Scientist: The target is a Dabb family protein from Rikenellaceae, with this sequence: MIEPKTKFSTMIRHIVMWKFRRDLEETPQQIAQEMKSRLEALNGKIDGLLRAEVGINIKETASSFDAVLTADFPTWEAMEAYKVNPLHVVISDYCKSRRLERVDVDYEV

The starting minibinder is: SLAGMSEAQIEVLVDDIVDEKTRELGREVDAEGSKEAYRQFRIEMEELRARLLEEFLRERAQQ

Computed backbone of the complex, before any changes:
Amino acid sequence: MIEPKTKFSTMIRHIVMWKFRRDLEETPQQIAQEMKSRLEALNGKIDGLLRAEVGINIKETASSFDAVLTADFPTWEAMEAYKVNPLHVVISDYCKSRRLERVDVDYEV
Amino acid sequence: SLAGMSEAQIEVLVDDIVDEKTRELGREVDAEGSKEAYRQFRIEMEELRARLLEEFLRERAQQ
């Protein structure tokens, strides 16, 4: 028997997509895989990070990005703390030198 | 206000602004695809980031 979810539980879902540089020795797919490895390794290491999952794009079109992060937090404050957590900042620094675009959406679930 | 923000929080804010201001350039660089265009993009992005970070940290220090 599956227990119903409580109606008063809310989360913040943080979605980020990147398009990476094409001029590096690393390919966009290699950069995406490294981002996936580093970001998913944060699971269990940051208070308030309920999960982090990275998907890697498999079909390149004119509108395609290379990778997407889905990260869940119990509160807005937890998400803000994640952004400045040193473990995350190291990954963000890795990404900043390798990305052409970053877009995001944050919403309640 | 900047007065209540840590340096790390200011860096996040600056990075968001840089991403916004360089988005069109990134698309143009991707369409052109030359190594020189990519290099120039990175230089411009890093210079903008450095200028904004310096400005916001100086502004915070004045509060």

Colleague: All structures and binding outcomes here are computed rather than measured.

Scientist: What happens with D19K in the binder's first helix and F41M in its second?

Colleague: Predicted binding is reduced. Binder Asp19 forms a salt bridge with target Arg99, and binder Phe41 rests against target Leu100. The candidate cannot be placed reliably. Lysine among arginines may be repelled, but either substitution could be responsible.

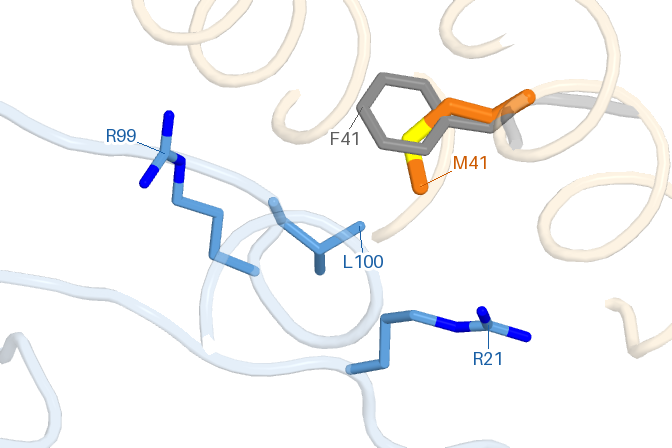
F41M, overlaid on the earlier pose, near target Arg21, Arg99 and Leu100, with old side chains gray, new ones orange and target residues blue. In every panel, a dashed line is a polar contact in that particular model; the text goes by what most predictions agree on, which may be fewer bonds.

Scientist: And R42F, in the second helix?

Colleague: It is predicted to be tolerated, with essentially no change. Binder Arg42 sits near the like charge of target Arg21, whereas phenylalanine lies against Arg21 and Leu100. Salt bridges to target Lys19, Glu101 and Arg102 disappear, perhaps cancelling the gain. The starting design remains the running best.

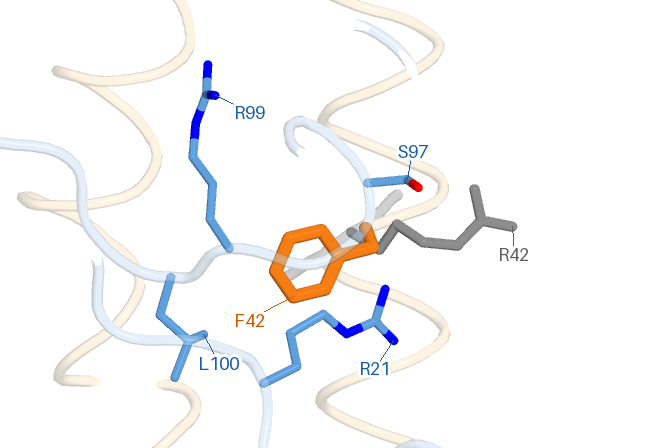
R42F with target Arg21 and Leu100.

Scientist: How does V12D fare, early in the first helix?

Colleague: It is expected to be a far weaker binder. Valine touches target Lys83, and with aspartate no dependable pose emerges. An acid beside lysine sounds attractive, but this spot may need nonpolar contact with the lysine's carbon chain.

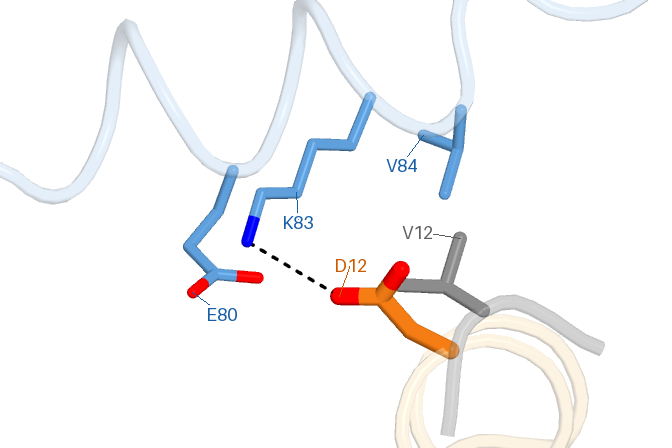
V12D with target Glu80, Lys83 and Val84.

Scientist: What about D19Y?

Colleague: Predicted binding is greatly reduced, and the binder's placement becomes uncertain. Tyrosine is bulky and uncharged, so it cannot replace the salt bridge to target Arg99. That suggests the acid matters.

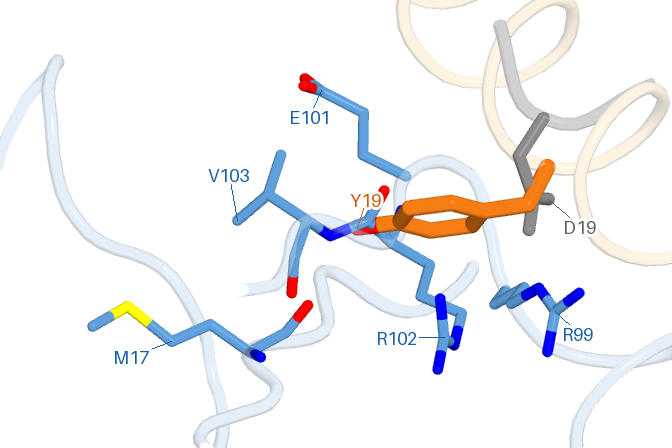
D19Y, overlaid on the earlier pose, with target Arg99 and Arg102.

Scientist: Suppose the second helix takes Y38W and R42P.

Colleague: That is predicted to be severely damaging. Binder Tyr38 nestles against target Arg21, Arg22, Asp23 and Leu100, while the candidate has no trustworthy pose. Tryptophan may be too large and proline may disrupt the helix, but their effects cannot be separated.

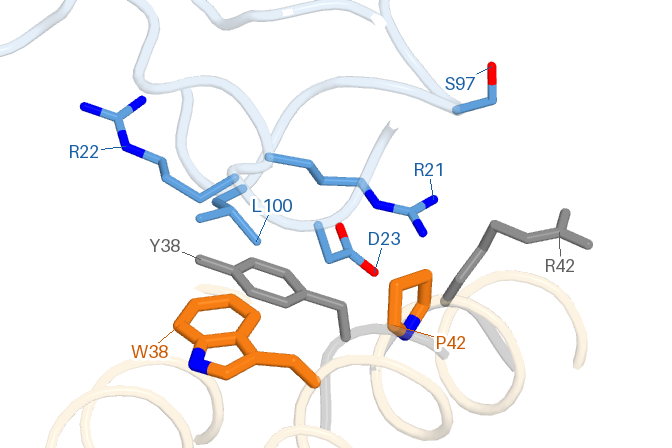
Y38W and R42P with target Arg21, Arg22, Asp23 and Leu100.

Scientist: And R49W, farther along that helix?

Colleague: A much weaker binder is expected. Binder Arg49 lies near target Lys96, another positive charge, yet tryptophan leaves the binding mode unresolved. Removing repulsion is apparently not enough.

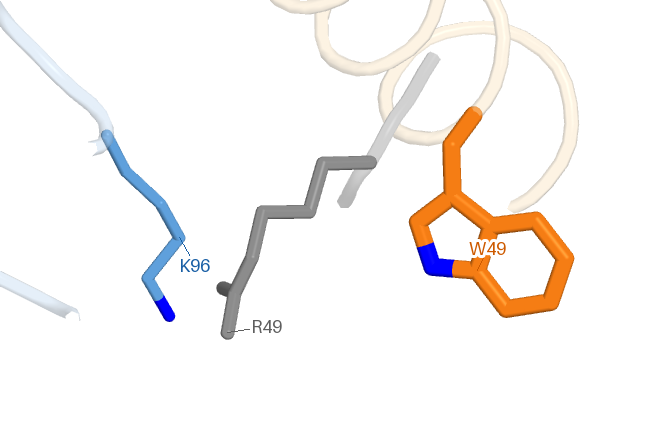
R49W, overlaid on the earlier pose, with target Lys96.

Scientist: What does D30E do, late in the first helix?

Colleague: Predicted binding is sharply reduced. Binder Asp30 pairs with target Lys19 and touches Leu100. Glutamate keeps the charge and adds just one carbon, yet gives no reliable pose. The contacts don't explain this.

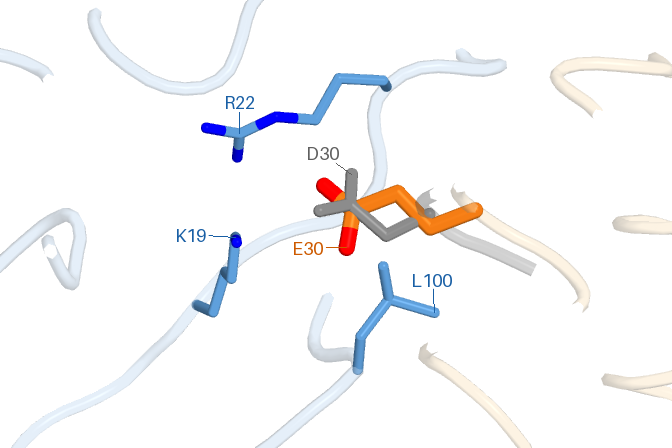
D30E with target Lys19, Arg22 and Leu100.

Scientist: And D30E together with R49E?

Colleague: Predicted binding is greatly improved, and this becomes the running best. Binder Glu49 forms a salt bridge with target Lys96, replacing repulsion with attraction. Binder Glu30 bridges both Lys19 and Arg22, though it also approaches the target's negative Glu60. Binder Asp19 and Arg23 gain salt bridges to target Arg102 and Glu101, respectively.

Since D30E alone fares badly, adding R49E makes the difference here. Whether R49E would suffice by itself is unknown.

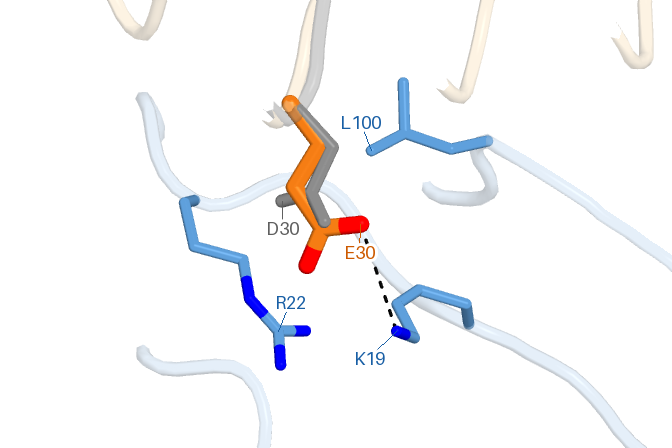
D30E with target Lys19, Arg22 and Leu100.

Scientist: With both carried forward, how does R42F behave?

Colleague: Now it is predicted to be highly damaging. Phenylalanine again lies against target Arg21 and Leu100, but binder Glu30 loses its bridge to Arg22 and some contact with Lys19. The ring may shift the binder, so a substitution tolerated in one background can be costly in another.

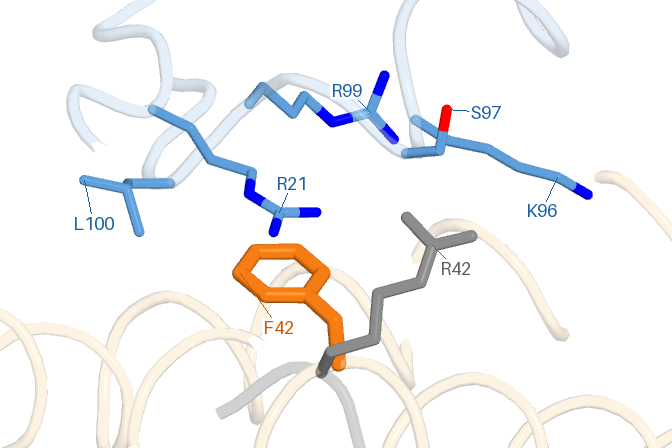
R42F with target Arg21, Arg99 and Leu100.

Scientist: What about D15N and E30D, both in the first helix?

Colleague: The candidate is expected to be a far weaker binder, with no convincing placement. Asparagine removes the charge pairing binder Asp15 with target Lys96, and the shorter acid at 30 may not reach both Lys19 and Arg22. Either could matter.

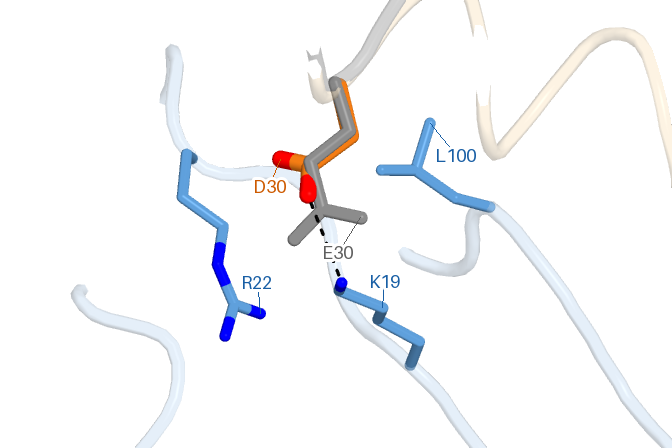
E30D with target Lys19, Arg22 and Leu100.

Scientist: And R42E?

Colleague: Predicted binding is improved. The like-charge encounter with target Arg21 becomes a salt bridge, with no losses elsewhere. Complementing that arginine seems to work better than covering it with a ring. Glu42 joins the running best.

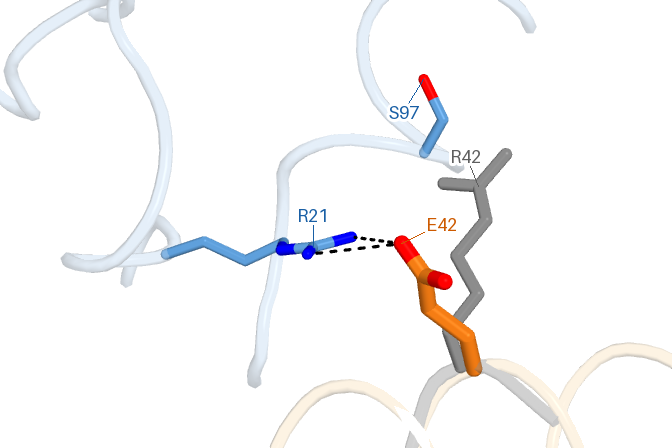
R42E with target Arg21 and Ser97.

Scientist: How do D19Q and E30V fare?

Colleague: Together they are predicted to be very damaging, and the pose becomes uncertain. Binder Asp19 bridges target Arg99 and Arg102, while binder Glu30 bridges Lys19 and Arg22. Neither glutamine nor valine carries a charge, so both anchors are presumably lost, though their shares are unknown.

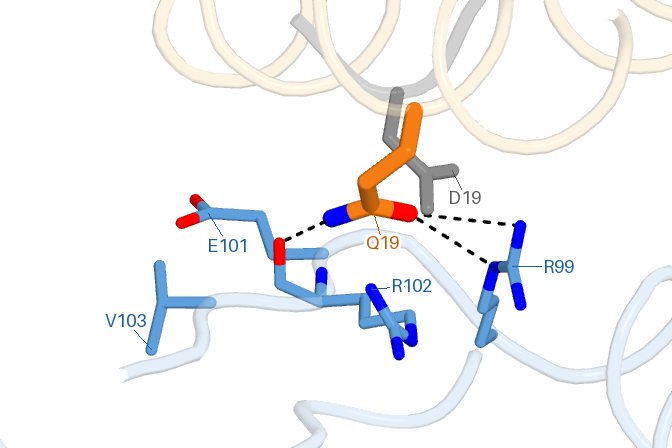
D19Q with target Arg99 and Arg102.

Scientist: What if position 30 reverses charge, with E30R?

Colleague: Predicted binding is strongly reduced. Arginine keeps the Leu100 contact and pairs with target Glu60, but confronts the positive Lys19 and Arg22 that glutamate attracts. Binder Arg23 also loses its bridge to Glu101. The new pairing apparently cannot repay those costs.

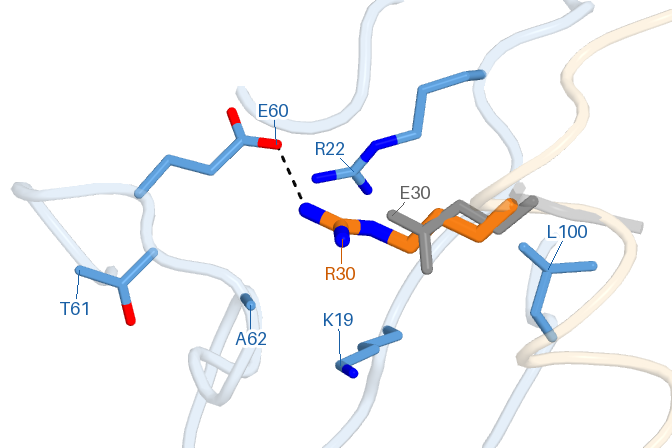
E30R with target Lys19, Arg22, Glu60 and Leu100.

Scientist: And E42K with M45E, in the second helix?

Colleague: A weaker binder is expected. Binder Lys42 hydrogen-bonds to the backbone of target Lys96, but trades the Arg21 salt bridge for a like charge. At 45, methionine and glutamate both merely graze Lys96. The lost bridge is a plausible cause, though not an isolated one.

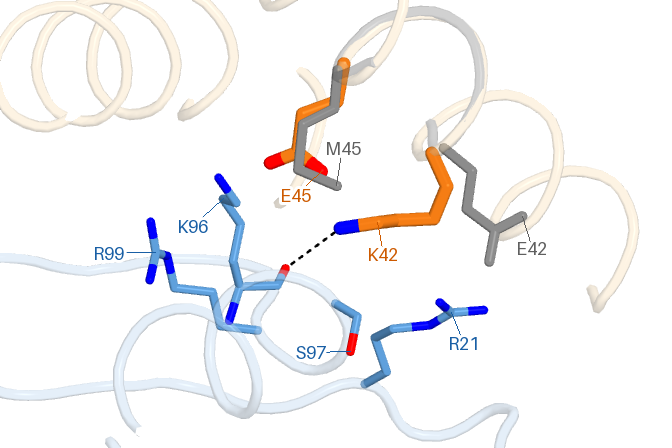
E42K and M45E with target Arg21 and Lys96.

Scientist: What does M45K do?

Colleague: It is predicted to be advantageous, and enters the running best. Where methionine only brushes target Lys96, lysine donates a hydrogen bond to the backbone of target Arg99. That bond may outweigh the nearness of Arg99's positive charge.

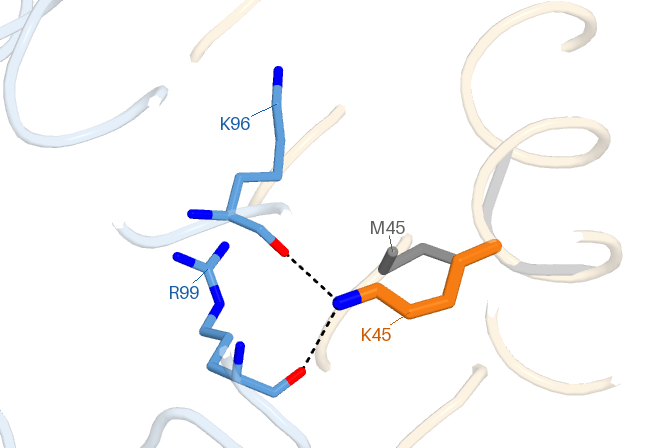
M45K with target Lys96 and Arg99.

Scientist: And R27L in the first helix, with E42Y?

Colleague: Predicted binding is greatly reduced. Binder Arg27's salt bridge with target Glu101 dwindles to a faint leucine contact. Binder Tyr42 lies against target Arg21 and Ser97 and hydrogen-bonds to Arg99's backbone, but gives up the Arg21 salt bridge. Binder Lys45 loses its backbone bond, and Glu30 its bridge to Arg22. These losses probably outweigh the gains, with neither substitution singled out.

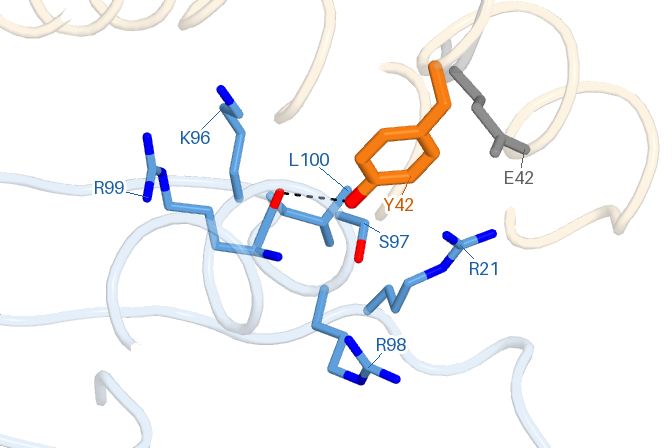
E42Y with target Arg21, Ser97 and Arg99.

Scientist: Which design is best overall?

Colleague: The one carrying D30E, R42E, M45K and R49E. It has a confidently modelled interface and is expected to be a far stronger binder than the starting design.

Its sequence is: SLAGMSEAQIEVLVDDIVDEKTRELGREVEAEGSKEAYRQFEIEKEELEARLLEEFLRERAQQ

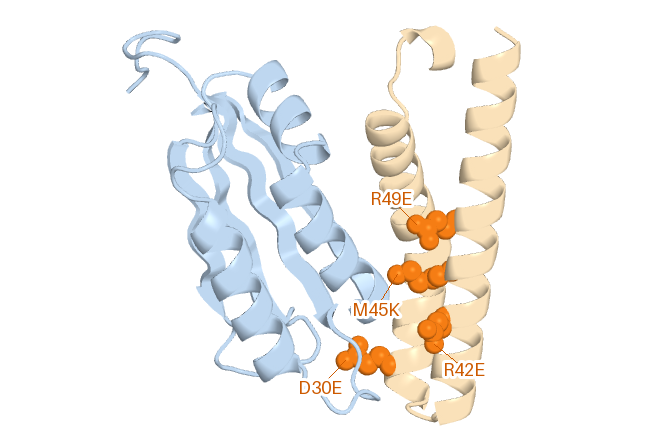
The final complex, with the target pale blue, the binder pale orange and side chains differing from the start as orange spheres.

Scientist: So what does this target want from a binder?

Colleague: The predictions favor acids facing its many positive side chains. Binder Asp15 and Glu49 meet target Lys96, Asp16 meets Arg102, Asp19 meets Arg99 and Arg102, and Glu42 meets Arg21. Binder Glu30 spans Lys19 and Arg22, though it is favored only in designs that also have Glu49.

Positive residues belong at particular spots: binder Arg23 and Arg27 beside target Glu101, and Lys45 reaching the backbone of Arg99. Uncharged contacts complete the interface, with binder Ala8 on target Val84, Val12 on Lys83, Phe41 on Leu100, and Tyr38 against Leu100 and the Arg21 to Asp23 loop. Several of these positions are never varied alone, so their support comes mainly from modelled contacts.

The predictions argue against an acid at 12, losing the negative charge at 19, 30 or 42, and aromatic rings at 19, 42 or 49, even where a ring adds contact.